# Designing a helical minibinder for a Streptomyces peptidase inhibitor

This site on a Streptomyces peptidase inhibitor is built largely from strands and loops rich in glycine, alanine and proline. Such small residues leave backbone exposed, so a binder must cover shallow nonpolar surfaces while satisfying the polar groups between them. All structures and binding changes described here come from calculation, not experiment.

Target sequence: MRFRIATASVLTACAMAGGGLAVSAQAASADTHTVSSAARPSCPYPYVCFYNGDTMTGKFKDTGYWQTLGASRDAKGAVNTRHDDVAYVRFSNHPTICMKPGEGWAFNGAYPTQVYISSSSTC

Starting binder sequence: SMEELLKFAEEKFEEVTKKVPNSQNRIILWNALFFLQEAFEEGDEKEFDFWFKKLMEQMDKVLKELEQ

The two are predicted to dock like this:
């Protein structure tokens, strides 16, 4: 048995708290988790995903321009799932970082504001 | 073999995550393991090598931080 399936189903409680639709999301397998990305912390390829603890606060895949964070301004870390692209993260209180392909970063008190996904694999 | 490397990575992941108090670091490690397992299931050797390297690197970083 794969641990990821069992882990993914543990967090469906959020969907049930969403108000009695008997929504298939409550009866849903982990794969129908579109209503609660928080129940599956895995970052889908080819995204850069931002997290606050176990909660994904946003995900970004567009390249070539600075994208302003909304909910992800609360993020405490990020992962870059791309293989050939670096991602730059701007902060309000720290210098910009460069996340290499496949890297994850814990922000340690820095507040992210924007992300730029480059077509270059090097910083 | 890929199966032997996967088992090694899974065992080391369990060992390392028991020591890691920061949930952000656990999510980072889990993400790398997730893709490693996906690559194994698909038989994608290039993808497997990529995520195996990343998982090992991230676990080493986290362990070094704990030593301080």
């Amino acid at each position: 048995m794969r641990f990821r399936i069992a882990t993914a189903s543990v967090l469906t409680a959020c969907a049930m708290a969403g108000g009695g639709l008997a929504v298939s999301a409550q009866a849903a397998s982990a794969d129908t988790h579109t209503v609660s990305s928080a129940a599956r912390p895995s970052c889908p390829y080819p995204y850069v995903c931002f997290y606050n603890g176990d909660t994904m606060t946003g995900k970004f895949k567009d390249t070539g321009y600075w994208q302003t964070l909304g909910a992800s301004r609360d993020a405490k870390g990020a992962v870059n799932t791309r293989h050939d692209d670096v991602a730059y993260v701007r902060f309000s209180n720290h210098p910009t970082i460069c996340m290499k392909p496949g890297e994850g970063w814990a922000f340690n008190g820095a507040y992210p504001t924007q992300v730029y996904i480059s077509s270059s694999s090097t910083c | 073999s890929m199966e032997e490397l996967l088992k090694f990575a899974e065992e080391k992941f369990e060992e390392v995550t028991k020591k890691v108090p920061n949930s952000q670091n656990r999510i980072i490690l889990w993400n790398a393991l997730f893709f490693l397992q996906e690559a194994f299931e698909e038989g994608d050797e290039k993808e497997f090598d990529f995520w195996f390297k990343k998982l090992m690197e991230q676990m080493d970083k986290v362990l070094k931080e704990l030593e301080q």

The 68-residue binder meets the target through its second and third helices. Each mutant is compared with the template, meaning the best design up to that point. Substitutions always refer to the binder.

## 1. F50M

F50M is predicted to weaken binding. Phe50, in helix 3, rests against the target's His83, Pro101 and Gly102, and with methionine the binder has no reliable placement. A flat ring probably covers this patch better than a flexible chain. The template stays.

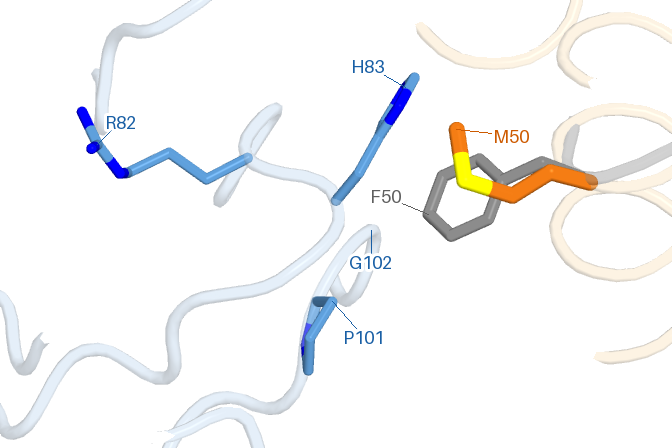
F50M overlaid on the earlier pose near target His83, Pro101 and Gly102, with the old side chain gray, the new one orange and target residues blue. In every panel, a dashed line is a polar contact in that particular model; the text goes by what most predictions agree on, which may be fewer bonds.

## 2. Q24M

Q24M is predicted to strengthen binding greatly. Gln24, in helix 2, touches only the target's Lys76, whereas methionine also reaches Tyr51, Gly77, Ala78 and Ala106. Binder Ile27 meanwhile trades target Asp54 for Gly53. A pliable nonpolar chain appears to suit this recess better than an amide. This mutant becomes the template.

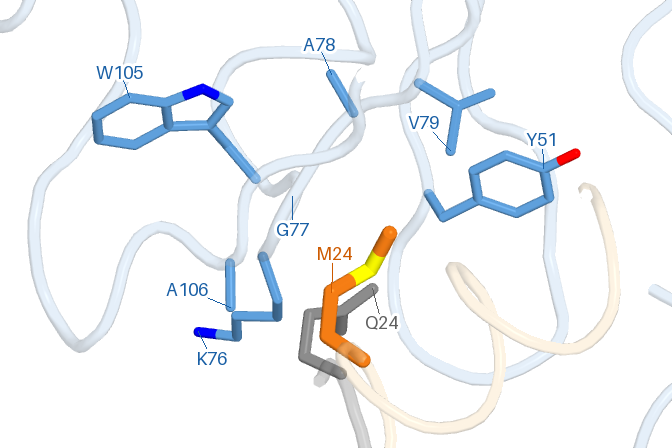
Q24M among target Tyr51, Lys76, Gly77, Ala78 and Ala106.

## 3. E14Y, I28Y, F34Q

Together, E14Y, I28Y and F34Q are predicted to diminish binding sharply, and no dependable pose emerges. In the template, Glu14 of helix 1 grazes target Thr7, while in helix 2 Ile28 meets target Gly104 and Trp105, and Phe34 meets Arg2 and Ser42. Tyrosine may be too bulky at position 28, but the effects cannot be separated. None is kept.

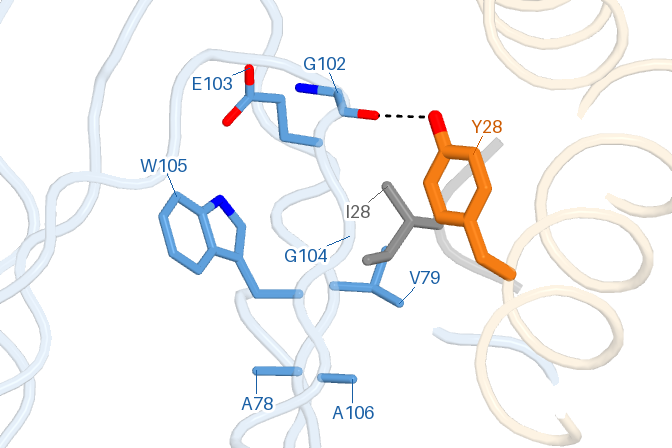
I28Y beside target Gly104, Trp105 and Ala106.

## 4. E14K, I28Y, N31S

A large predicted weakening follows E14K, I28Y and N31S, with the binder's position left uncertain. Lysine reverses a peripheral charge, and serine may be too short to keep the hydrogen bond from Asn31, in helix 2, to the backbone of target Cys43. The recurrence of I28Y casts suspicion on it without isolating it. The template stands.

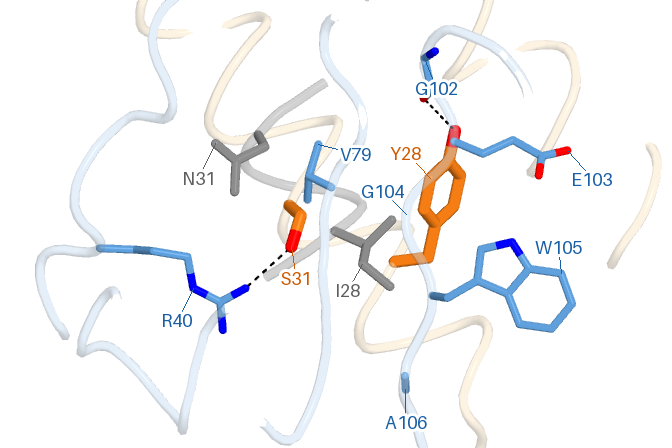
I28Y and N31S, with target Arg40, Val79, Gly104 and Trp105.

## 5. I27V, N31L, F50Q

The mutant with I27V, N31L and F50Q is predicted to weaken binding severely and has no convincing placement. Valine shortens the helix 2 side chain that touches target Tyr51 and Gly53, leucine cannot hydrogen-bond to target Cys43 as Asn31 does, and glutamine removes the ring beside target His83. Any could contribute, and all are dropped.

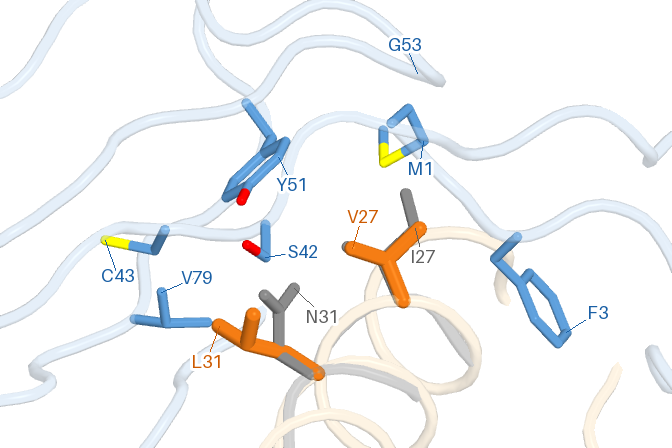
I27V and N31L overlaid on the earlier pose near target Cys43, Tyr51 and Gly53.

## 6. I28V, F50K

I28V with F50K is predicted to diminish binding greatly. Valine offers less surface to target Gly104 and Trp105, and lysine puts a flexible, charged chain where Phe50 covers target His83 and Gly102. Lost nonpolar packing is a plausible cause, though the modelled complex is too uncertain to show it. The template is retained.

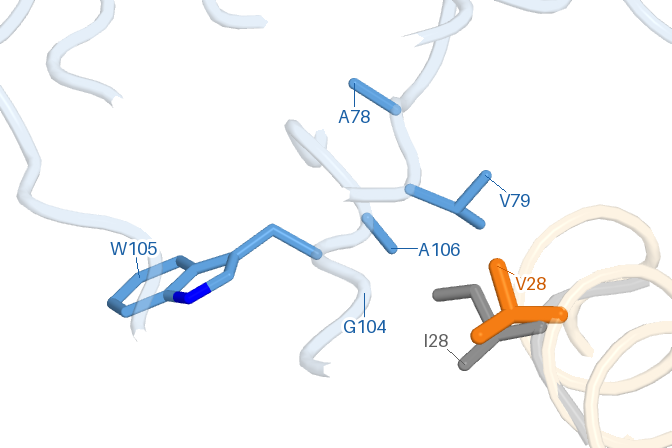
I28V overlaid on the earlier pose near target Val79, Gly104 and Trp105.

## 7. F35Q, E41D

F35Q and E41D, both in helix 2, are predicted to boost binding. Phe35 leans on target Cys43 and Thr81, while glutamine instead hydrogen-bonds to the Cys43 backbone. Glu41 has no lasting partner, but aspartate forms salt bridges with target Arg2 and Arg4. Binder Met24 lets go of target Ala78. Either new polar interaction could explain the gain, and both substitutions enter the template.

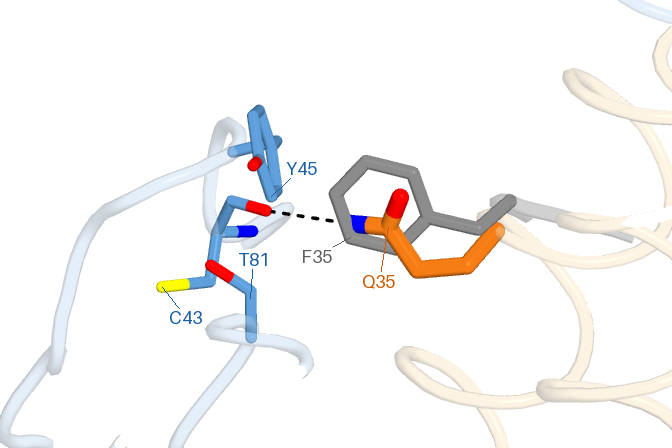
F35Q beside target Cys43, Tyr45 and Thr81.

## 8. W30A, F50N

Combining W30A and F50N is predicted to weaken binding markedly. Trp30, in helix 2, lies along target Arg40, Pro41 and Ser42, and Phe50 covers the patch around target His83. Replacing both rings with small side chains presumably strips away too much surface, and the binder finds no well-defined position. Neither is carried forward.

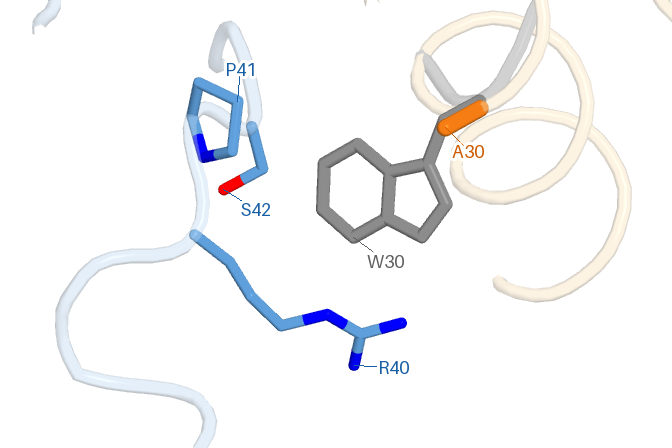
W30A overlaid on the earlier pose near target Arg40, Pro41 and Ser42.

## 9. F50Q

F50Q alone is predicted to diminish binding greatly. The fit against target His83, Pro101 and Gly102 gives way to an unreliable pose. Since nonpolar methionine also falls short here, hydrophobicity alone seems insufficient, and the ring's shape probably matters. Phe50 remains.

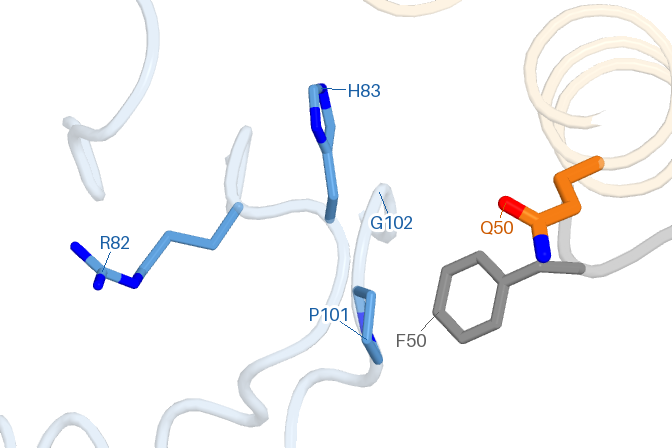
F50Q near target His83, Pro101 and Gly102.

## 10. M24Q

Reverting with M24Q is predicted to weaken binding substantially. Glutamine keeps contact with target Lys76 and Ala106 but loses Tyr51 and Gly77. The binder shifts, and its Ile27 leaves target Gly53. This mirrors mutant 2 and supports the inference that methionine fills the recess better, so Met24 stays.

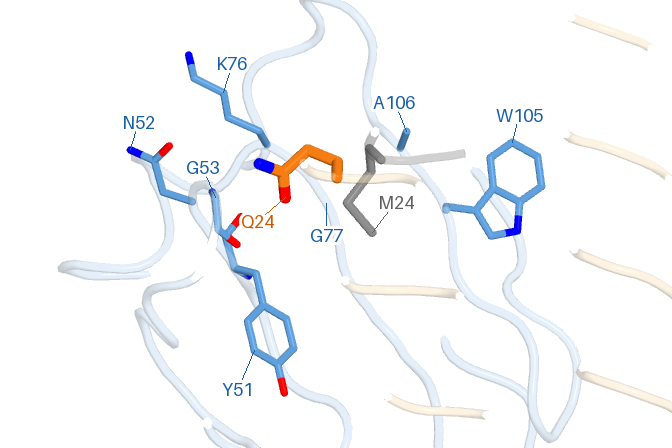
M24Q among target Tyr51, Lys76, Gly77 and Ala106.

## 11. M24K, D41W

For M24K with D41W, the prediction is much weaker binding, without a trustworthy pose. Lysine brings a positive charge into the recess beside target Lys76, and tryptophan cannot form Asp41's salt bridges with target Arg2 and Arg4. Both look electrostatically unfavorable, though their shares are unknown. The template is unchanged.

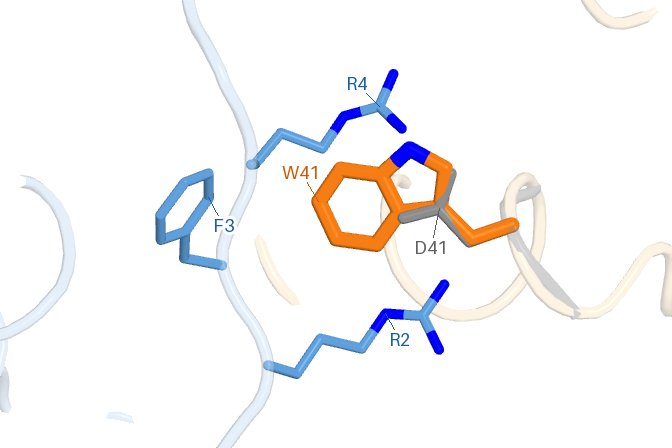
D41W overlaid on the earlier pose near target Arg2, Phe3 and Arg4.

## 12. E47D, K54Y

E47D and K54Y, in helix 3, are predicted to diminish binding heavily. Aspartate preserves Glu47's hydrogen bond to target His83. Tyrosine exchanges Lys54's bond to the target's Pro101 backbone for bonds to the Gly102 and Gly104 backbone. However, the binder moves, separating its Met24, Ile27 and Ile28 from target Lys76, Gly53 and Trp105, respectively. That disruption may outweigh the new contacts. Both are discarded.

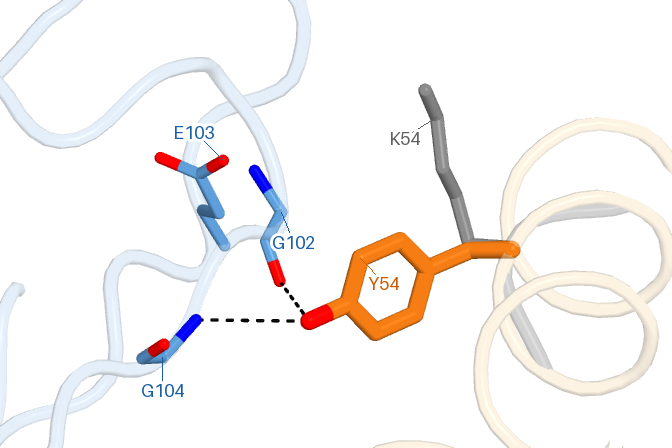
K54Y near target Gly102, Glu103 and Gly104, with the old binder overlaid on the new pose.

## 13. E38D

E38D is predicted to leave binding essentially unchanged. Glu38, in helix 2, forms a salt bridge with target Arg2, while the shorter aspartate touches target Met1 instead. Binder Asp41 also loses its packing against Arg2. The Glu38 salt bridge therefore seems dispensable. The template keeps glutamate.

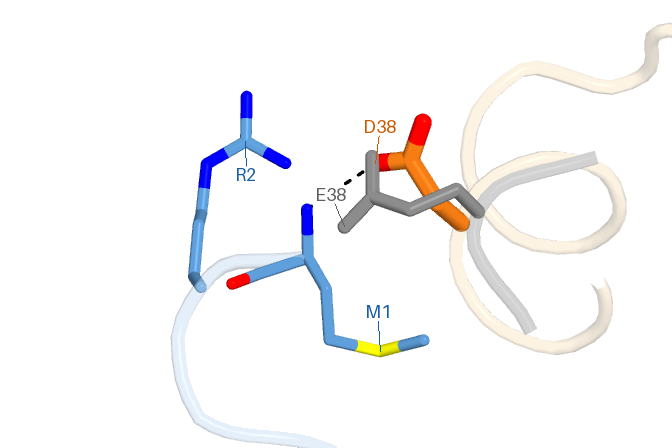
E38D beside target Met1 and Arg2.

## 14. M24F, N31S, Q37F

M24F, N31S and Q37F together are predicted to weaken binding greatly, leaving no credible placement. A rigid ring may not fit Met24's recess, and serine may miss Asn31's hydrogen bonds to target Cys43 and Tyr51. Gln37, in helix 2, touches target Arg4 before its replacement. No single cause can be assigned, and the template holds.

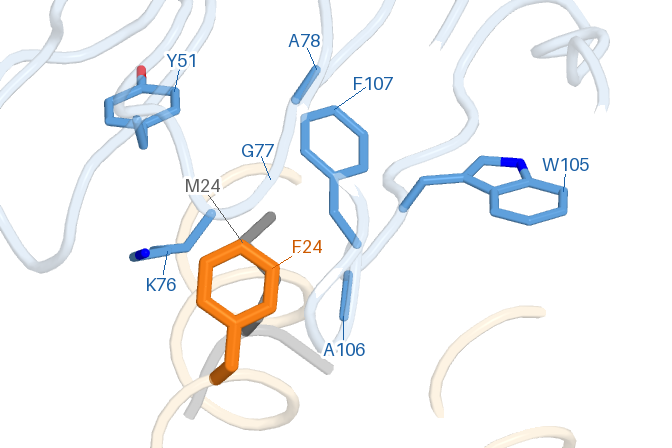
M24F among target Tyr51, Lys76, Gly77 and Ala106.

## 15. W30Q, W51E

W30Q with W51E is predicted to diminish binding. Gln30 abandons the target's Arg40 to Ser42 loop. In helix 3, Trp51 sits against target Thr81 and Gly102, whereas glutamate only brushes His83. The binder shifts and its Ile28 gains target Val79 and Ala106, apparently too little to offset the lost rings. Both tryptophans stay.

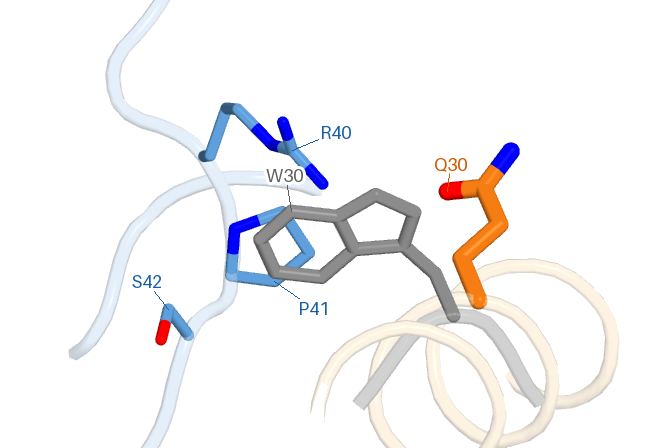
W30Q near target Arg40, Pro41 and Ser42.

## 16. E38W

E38W is predicted to weaken binding sharply. Tryptophan still touches target Arg2, but without a salt bridge. The pose changes, and binder Asn31 loses its bond to the target's Cys43 backbone. Because aspartate gives up the same salt bridge harmlessly, bulk is the likelier problem. The substitution is dropped.

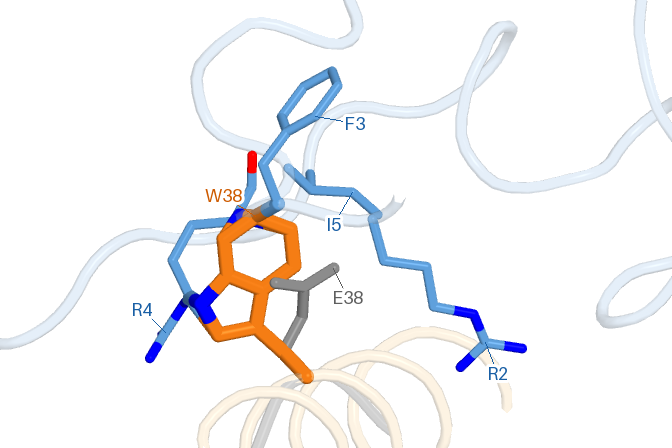
E38W near target Arg2 and Arg4, with the old binder overlaid on the new pose.

## 17. N22Q, W30F, D41P

Predicted binding weakens with N22Q, W30F and D41P. Position 22, in a binder loop, loses its faint contact with target Asn108. Phe30 retains only Pro41 of the target loop that tryptophan covers. Proline removes the salt bridges to target Arg2 and Arg4 and may distort helix 2. The binder shifts, and the template is kept.

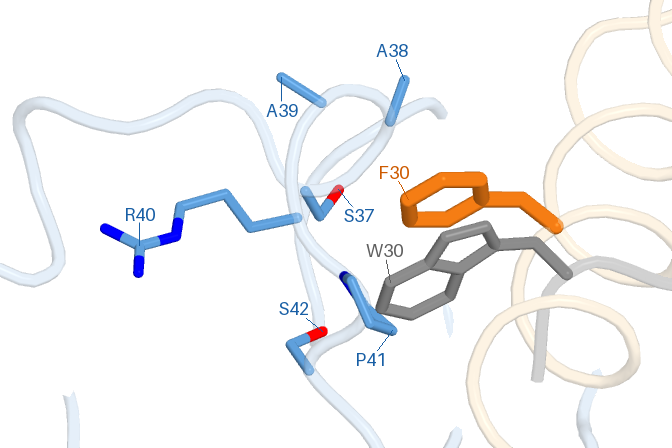
W30F beside target Arg40, Pro41 and Ser42.

## 18. F34I, Q37F, E38D

F34I, Q37F and E38D are predicted to strengthen binding. Their own contacts do not explain this: Ile34 only skims target Ser42, while positions 37 and 38 lose target Arg4 and Arg2.

The benefit may come from a shift in pose. Binder Asn22 now hydrogen-bonds to target Asn108, and binder Ile28 adds target Val79 and Ala106, although Ile27 leaves target Tyr51 and Asn31 loses its bond to target Cys43. All three substitutions join the template.

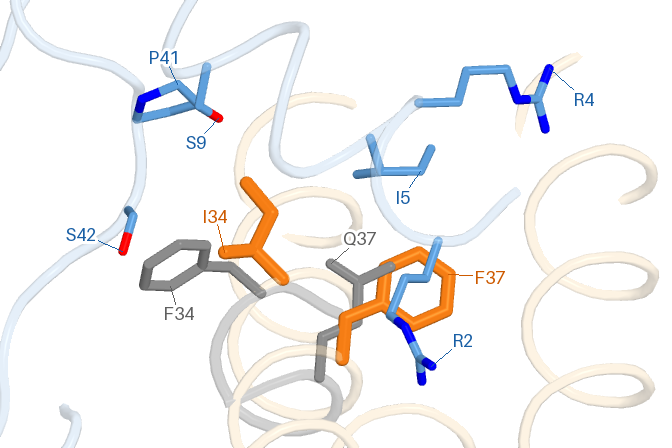
F34I and Q37F, with target Arg2, Arg4, Pro41 and Ser42.

## 19. W30Q, Q35N, F37Q

W30Q, Q35N and F37Q are predicted to diminish binding greatly. Trp30 now rests on target Ala8, a contact glutamine loses. Asn35 appears too short to keep Gln35's bond to the target's Cys43 backbone, and Gln37 merely grazes target Arg40. Binder Asn31 regains its Cys43 bond, but binder Lys61 loses a salt bridge with target Glu103. None is adopted.

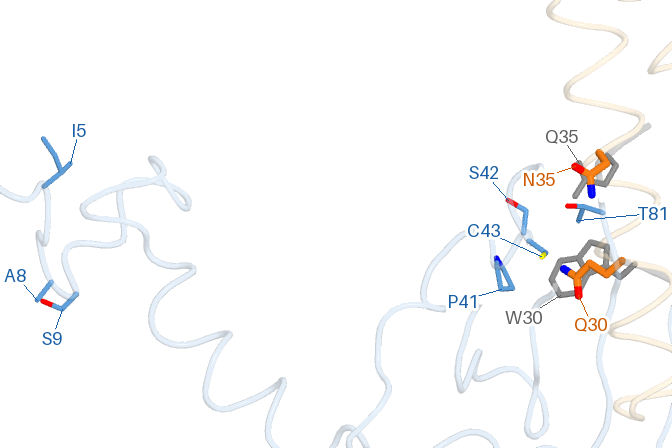
W30Q and Q35N, with target Ala8, Ser42, Cys43 and Thr81.

## The final design

Mutant 18 is the best design overall, carrying Q24M, F34I, F35Q, Q37F, E38D and E41D. It has a confidently modelled interface and is predicted to bind much more strongly than the starting design.

Final binder sequence: SMEELLKFAEEKFEEVTKKVPNSMNRIILWNALIQLFDAFDEGDEKEFDFWFKKLMEQMDKVLKELEQ

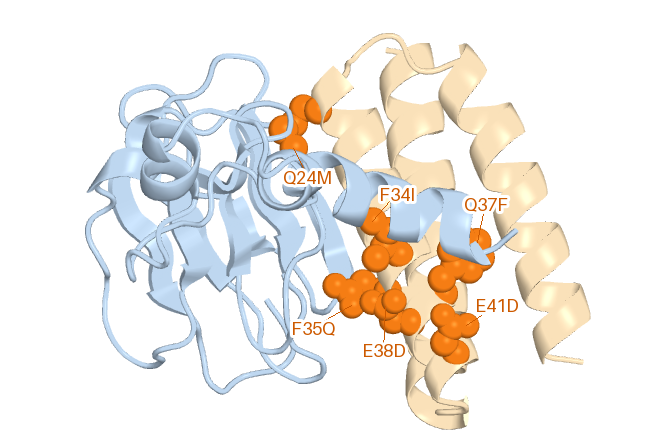
The final complex, with the target pale blue, the binder pale orange and side chains that differ from the start as orange spheres.

## What the target wants from a binder

The predictions most clearly favor methionine at binder position 24, against target Tyr51, Lys76, Gly77 and Ala106, and phenylalanine at 50, over target His83, Pro101 and Gly102. Single substitutions support both. They also favor keeping Ile27, Ile28, Trp30 and Trp51 for nonpolar contact, though these change only in combinations.

Around this packing, the preferred design uses polar side chains that reach exposed target backbone: Gln35 to Cys43, Lys54 to Pro101, and Gln58 and Lys61 to Gly104. Binder Asn22, Glu47 and Lys61 also pair with target Asn108, His83 and Glu103, respectively. Salt bridges to the target's N-terminal arginines look less essential, as they are absent from the final interface.

The predictions argue against glutamine at binder position 24, flexible or polar replacements at 50 and tryptophan at 38, and more tentatively against tyrosine at 28. They favor judging each substitution by the whole interface, because a new hydrogen bond can come with lost packing elsewhere.